# Side-chain swaps in a nanobody against 8-oxo-dGTP diphosphatase

The starting design is a 117-residue nanobody that sits across a strand and a neighboring helix of its target, 8-oxo-dGTP diphosphatase from Coriobacteriia.

Target sequence: MSDKNLHVAAAIIVRDGAVLAAQRSHGMKDGWELPGGKLEPGETSEDACRREIREELGLELGVLWPFTTVRHSYPEFGIEMDVFCAPVASDAEPQMLDHEALRWLGRDELLSVDWLPADLEVVRSLGLAWSDVFDSMHM

Starting nanobody: QVQLQESGGGLVEAGGSLRLSCLGSGLHSVSAKTGWFRQAPGKEREFVASISFQMDTMNYADSVKGRFTISRDNAKNTVYLQMSSLKPEDTAVYYCAGHSAIPEPVWGQGTQVTVSS

Backbone model:
Amino acid sequence: MSDKNLHVAAAIIVRDGAVLAAQRSHGMKDGWELPGGKLEPGETSEDACRREIREELGLELGVLWPFTTVRHSYPEFGIEMDVFCAPVASDAEPQMLDHEALRWLGRDELLSVDWLPADLEVVRSLGLAWSDVFDSMHM
Amino acid sequence: QVQLQESGGGLVEAGGSLRLSCLGSGLHSVSAKTGWFRQAPGKEREFVASISFQMDTMNYADSVKGRFTISRDNAKNTVYLQMSSLKPEDTAVYYCAGHSAIPEPVWGQGTQVTVSS
């Protein structure tokens, strides 16, 4: 059987020292993920990220900063996930248009939800790179 | 206040090279990711390359991988973008940006790069 690889874009959405986690409503139910989805033909990862976040959360993202790419093998397919850091305003209000639950997680809460395997790899990297994401030159 | 100043742009023939500089100045020193973005006429600003201050990790857009190299010189508070094997589609205004935990990064003024065929 030829391997099927899905190309996915996901966002580390950053607000006030916290990251948005989303609980899946179908597929791997009860698992938590960084919001995102599959690229469409001809779409860049950045464009896919913006489109998926608009569709799932009703948010318009500003500048996206590439963070990492994770490659993970599930039993029936492989995934290549391009992950972007996406800062949002303090008053950003994500809408729950596609997920069962949403949570904002601070640094000490990053492992407080049951992340899907590929997403856990990203979350562990985020914990190590916290200062690159949350420290800034805006002061 | 942090300020960023780009320099090094210009006109270059296809296949040529340029080095852009991003000089930082300001009242605060932060551990930050710094990056380059570009905007061609009629197009949205797009990511080119970034370098993490603390992790020394570099990221590149697929369109520039193998041709562009980002680096930094902490003593000069400067980030560089070495551009090689330039193509006409690299023509754009190049902006230096400092990563921020808020939606609007610190932007430089931009420097024009024009690649002729």

Numbering runs sequentially along each chain, without an antibody scheme. Nothing here is measured in a lab: structures and outcomes both come from computer prediction.

The binder's framework residues Phe37, Phe47 and Trp107 cover target Val63, Trp65 and Pro66. CDR2 hydrogen-bonds to Ser131 and Asp132 on the target helix, while CDR1 and CDR3 both reach target Trp65 and Met137. Each variant is compared with its parent, the best design up to that point.

## H99I

The H99I form is predicted to perform far worse than the parent. In CDR3, His99 lies against target Trp65 and Val133; with isoleucine, the complex has no reliable pose. A branched aliphatic group may be a poor substitute for a flat ring here.

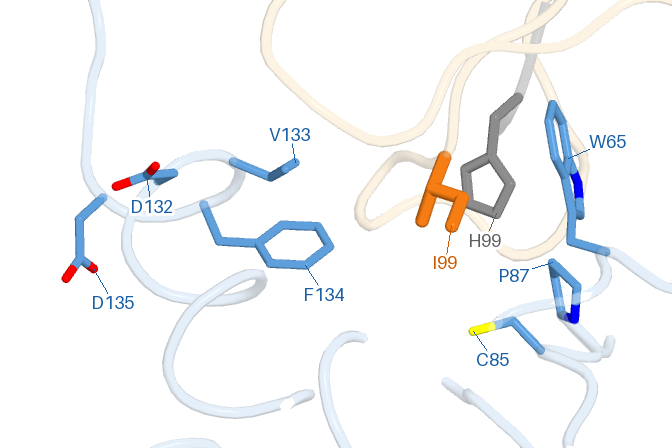
H99I near target Trp65 and Val133, with the old side chain gray, the new one orange and target residues blue. The close-ups each come from a single predicted structure, whose polar contacts are dashed; the description keeps to bonds found in a majority of the models.

## A101I + P105F

The computed outcome of A101I + P105F is a large loss of binding. In the parent's CDR3, Ala101 touches target Phe134 and Pro105 touches target Val63. The variant finds no convincing placement, perhaps through crowding, though the pair does not show which swap is responsible.

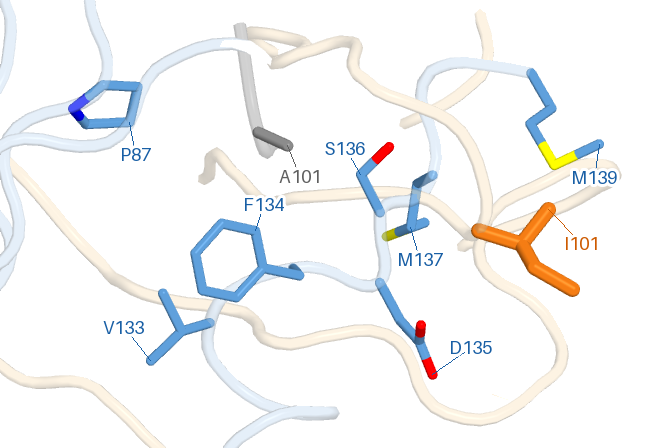
A101I laid onto the parent's pose, near target Phe134 and Met137.

## K33I + H99W

Incorporating K33I + H99W is predicted to boost affinity, and this variant becomes the parent. In CDR1, Lys33 rests on target Trp65 and hydrogen-bonds to the Pro66 backbone, whereas Ile33 makes no consistent contact. Binder Trp99 keeps histidine's partners, adds target Cys85 and Pro87, and hydrogen-bonds to the Val133 backbone. A broad ring with an NH donor plausibly suits this hydrophobic patch, and isoleucine at 99 offers neither feature. Still, the gain belongs to the two swaps together.

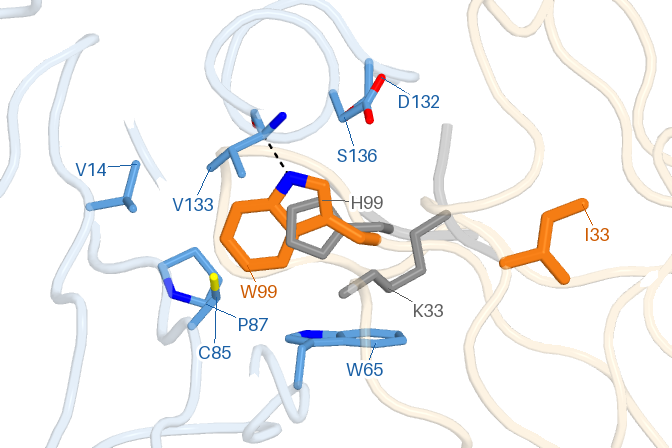
H99W and K33I with target Trp65, Cys85, Pro87 and Val133.

## P103M

Once P103M is adopted, the modelled binder holds the target far more loosely. Pro103 in CDR3 sits against target Val88 and Ala89, and methionine leaves no dependable pose. Hydrophobicity alone seems insufficient; proline's compact shape or its restraint on the backbone may matter.

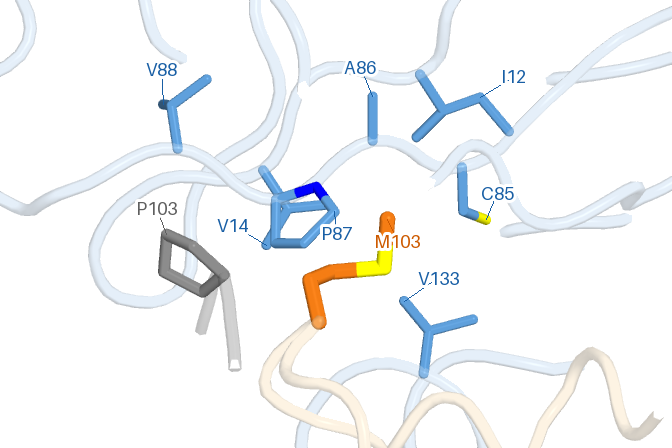
P103M laid onto the parent's pose, near target Pro87 and Val88.

## P103D

P103D is expected to weaken binding severely, again with no settled pose. Aspartate removes the same ring and brings a charge toward nonpolar target Val88 and Ala89. Since uncharged methionine also fails, losing proline is the likelier shared cause.

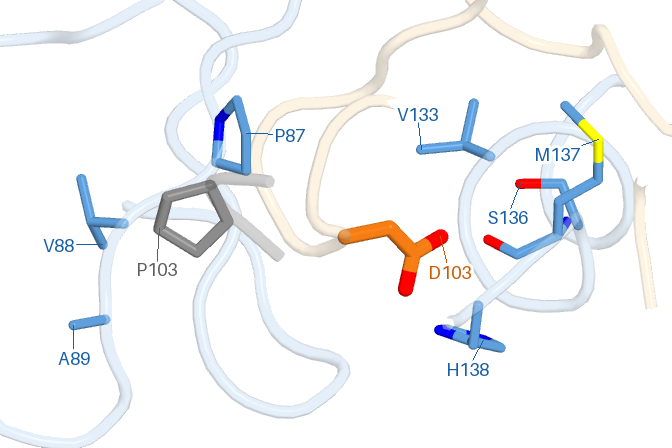
P103D laid onto the parent's pose, near target Val88 and Ala89.

## S52D + D56K

S52D + D56K in the binder is expected to lower affinity sharply. Neither CDR2 residue holds a steady contact in this parent, and the variant cannot be placed reliably. Ser52 bonds to target Asp132 in the starting design, so an aspartate there might be repelled, but the swaps are not separated.

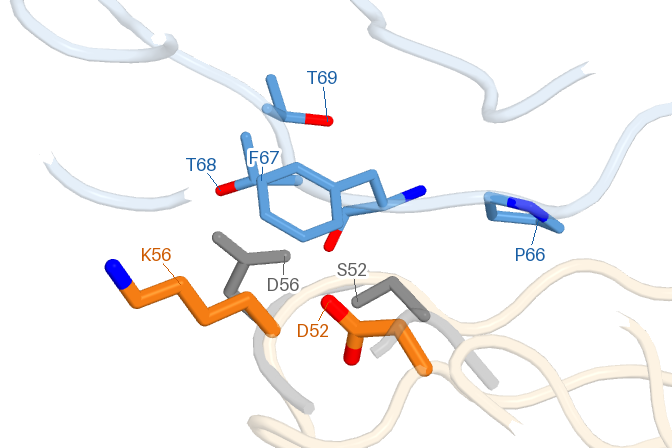
S52D and D56K laid onto the parent's pose, near target Pro66, Phe67, Thr68 and Thr69.

## Q54N + P103L

The Q54N + P103L form is predicted to perform far worse than the parent, with no trustworthy pose. Gln54 in CDR2 only grazes target Ser125 and Ala129, while binder Pro103 contacts target Val88 and Ala89. The result fits the other losses at 103, although Q54N may contribute.

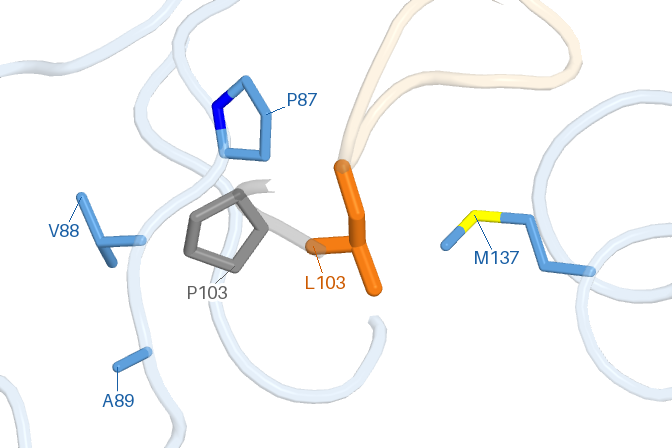
P103L near target Pro87, Val88 and Ala89.

## A97E

The computed outcome of A97E is a large loss of binding. Ala97, at the base of CDR3, lies against target Trp65, and the glutamate variant has no well-defined pose. A longer, charged side chain is probably hard to bury beside that ring.

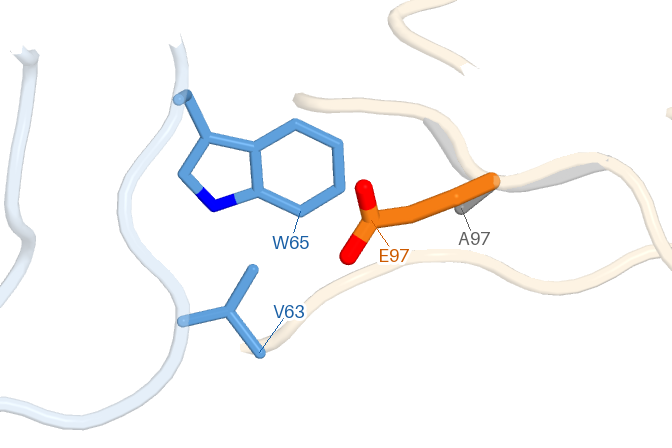
A97E laid onto the parent's pose, near target Val63 and Trp65.

## P103G

Incorporating P103G is predicted to reduce affinity, though less drastically than the other swaps here. Gly103 gives up target Val88 and Ala89 and just brushes Pro87. The pose shifts: binder Ala32, Gln54 and Pro105 pick up target Val133, Asp132 and Pro87 respectively, but binder Trp99 loses its hydrogen bond to target Val133. Glycine may avoid crowding while still lacking proline's packing and stiffness.

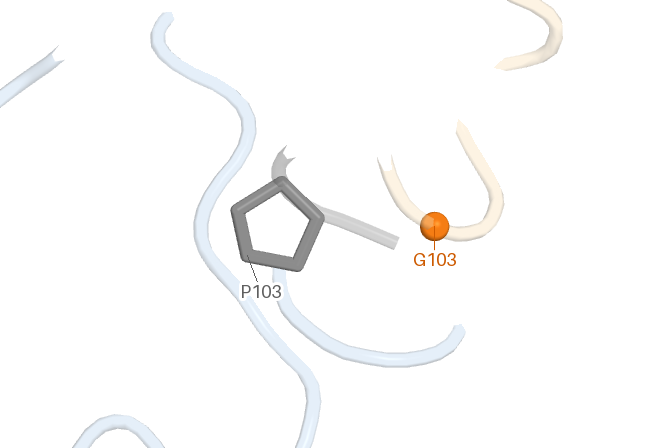
P103G with the old binder laid onto the new pose and no target residue close enough to draw.

## D56N

Once D56N is adopted, the binder is predicted to grip the target more tightly, and this variant becomes the parent. Neither aspartate nor asparagine at this CDR2 position contacts the target steadily, but binder Ser52 now touches and hydrogen-bonds to target Asp132. Removing a negative charge may ease the loop's approach to that carboxylate, an indirect effect the contacts cannot confirm.

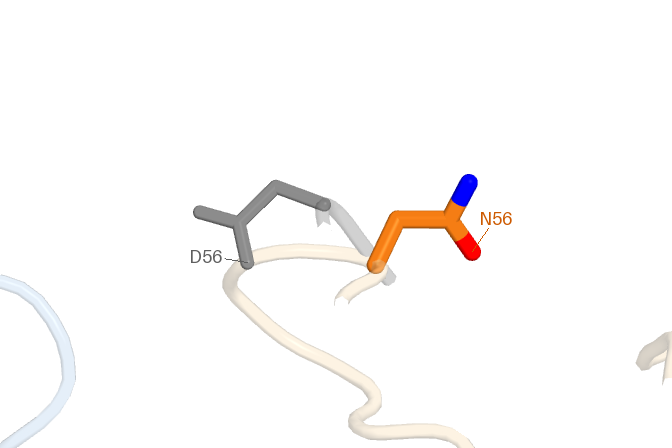
D56N with the old binder laid onto the new pose and no target residue near enough to draw.

## P105F

P105F is expected to weaken binding severely. Binder Pro105 now rests on target Val63 and Trp65, and phenylalanine leaves no credible pose, possibly because its ring is too bulky. This swap alone could account for the earlier A101I + P105F loss, leaving A101I unjudged.

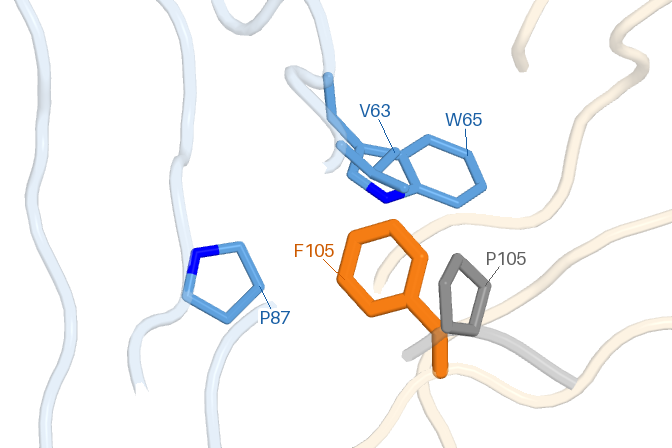
P105F near target Val63, Trp65 and Pro87.

## A32N

A32N in the binder is expected to raise affinity, and it is carried forward. Ala32 in CDR1 touches target Asp132 and Ser136. Asparagine keeps both and adds hydrogen bonds to the backbone of target Ser131 and Asp135, while binder Val30 gains a backbone-to-backbone bond with target His138. A polar link to the end of the target helix probably helps seat CDR1.

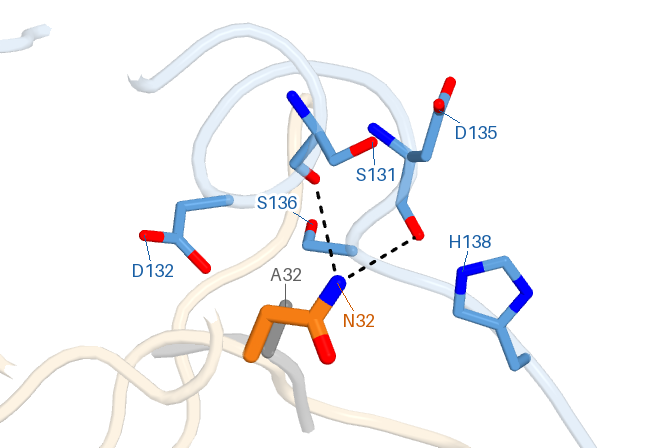
A32N with target Ser131, Asp132, Asp135, Ser136 and His138.

## V30S + F53A

The V30S + F53A form is predicted to perform on a par with the parent, which is retained. In CDR1, Ser30 loses valine's backbone bond to target His138. In CDR2, Phe53 only skims target Asp132, whereas Ala53 bonds to it through its backbone. The changes may offset each other, or both may matter little.

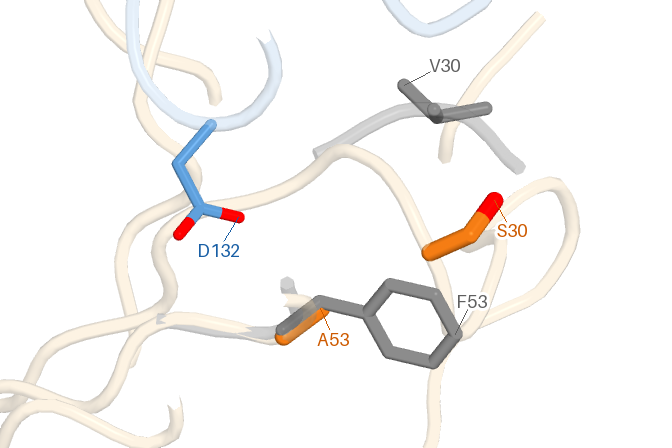
V30S and F53A near target Asp132, with the old binder laid onto the new pose.

## S50P + I102V

The computed outcome of S50P + I102V is a large loss of binding. In CDR2, Ser50 contacts target Trp65, while Pro50 meets target Pro66 instead. CDR3 position 102 grazes target Pro87 either way. The pose moves, bringing binder Gln54 onto target Ser125 but breaking the hydrogen bonds from binder Val30 and Asn32. Proline, lacking a backbone NH, may distort the start of CDR2, though I102V cannot be cleared.

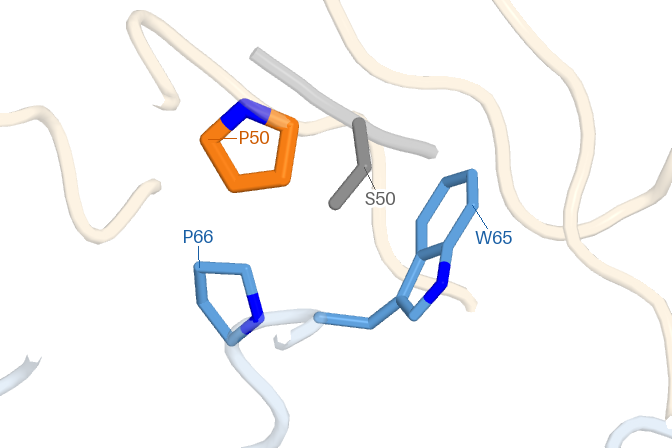
S50P near target Trp65 and Pro66.

## V30P + N32G

Incorporating V30P + N32G is not predicted to alter affinity appreciably, so the parent stays. In CDR1, Pro30 loses the bond to target His138. Gly32 gives up asparagine's packing and its bonds to target Ser131 and Asp135, but its backbone bonds to target Asp132. Asparagine thus looks replaceable, at least in this pair, where another polar link forms.

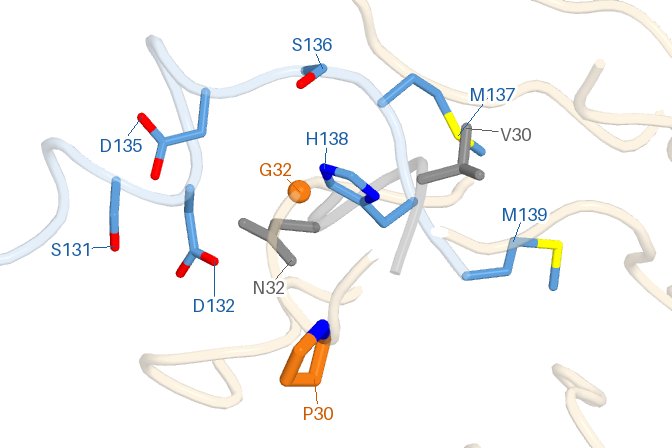
N32G and V30P with target Ser131, Asp132, Asp135 and His138.

## F53A + P105E

Once F53A + P105E is adopted, the modelled binder holds the target more tightly, making this the parent. Binder Ala53, like phenylalanine, skims target Asp132. Glu105 only brushes target Val63, giving up proline's packing on Val63 and Trp65. Elsewhere, binder Trp99 gains target Ala86 and binder Pro103 gains target Pro87, while binder Val30 loses its bond to target His138. CDR3 may settle better, but the swapped residues' own contacts do not explain the gain, and neither swap is isolated.

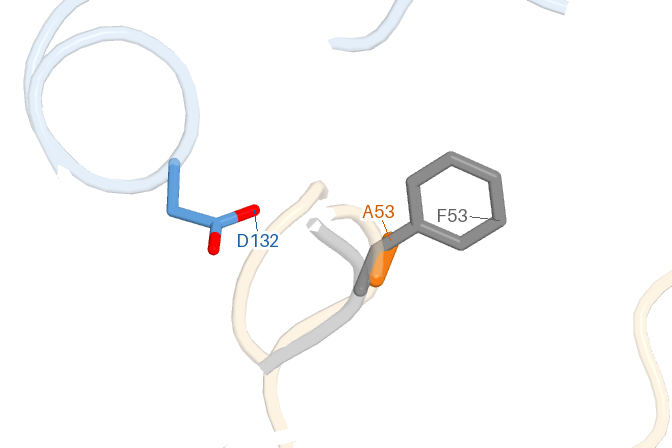
F53A near target Asp132.

## S31A + G35V

S31A + G35V is expected to weaken binding severely, leaving no reliable pose. In the parent's CDR1, Ser31 lightly touches target Met137, and Gly35 does the same with target Trp65. Valine may take up room the tryptophan needs, although S31A could share the blame.

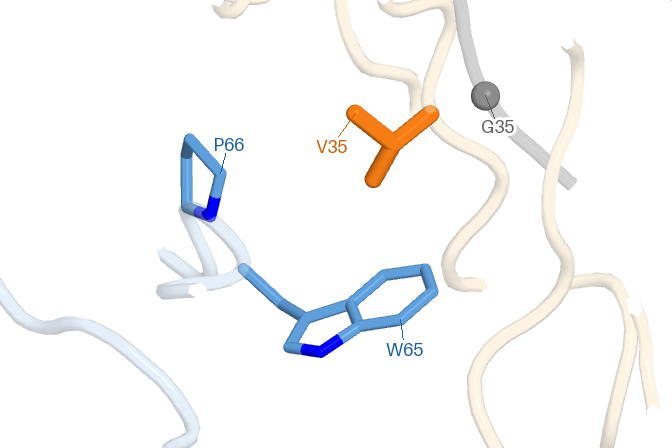
G35V near target Trp65 and Pro66.

## The resulting design and what the target favors

The best design carries A32N + K33I + F53A + D56N + H99W + P105E. It is predicted to bind far better than the start, with a confidently modelled interface.

Final nanobody: QVQLQESGGGLVEAGGSLRLSCLGSGLHSVSNITGWFRQAPGKEREFVASISAQMNTMNYADSVKGRFTISRDNAKNTVYLQMSSLKPEDTAVYYCAGWSAIPEEVWGQGTQVTVSS

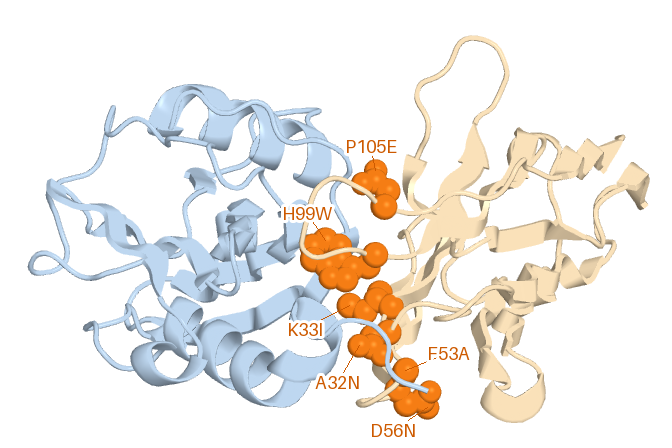
The whole final complex, with the target pale blue, the binder pale orange and side chains that differ from the start as orange spheres.

The predictions favor a hydrophobic center built around target Trp65. Binder Trp99 supplies a large aromatic ring that spans target Val14, Trp65, Cys85, Ala86, Pro87 and Val133 and hydrogen-bonds to the Val133 backbone. Binder Ile33 now also meets Trp65, alongside Ser50 and Ala97, while the untested framework aromatics Phe37, Phe47 and Trp107 cover target Val63, Trp65 and Pro66. At binder position 103, facing target Pro87, Val88 and Ala89, proline is preferred over every alternative tried.

Along the target helix, the models favor neutral hydrogen-bonding groups. Binder Asn32 reaches the backbone of target Ser131 and Asp135. Binder Ser52 and the backbone of Gln54 and Met55 engage target Asp132, and asparagine is preferred to aspartate at binder position 56.

The predictions argue against isoleucine at binder position 99, glutamate at 97, phenylalanine at 105 and any loss of Pro103. Valine at 35, proline at 50 and aspartate at 52 are also suspect, though each appears only in a pair. Side chains that come close to target Trp65 from positions 35, 50 and 97 seem best kept small and uncharged.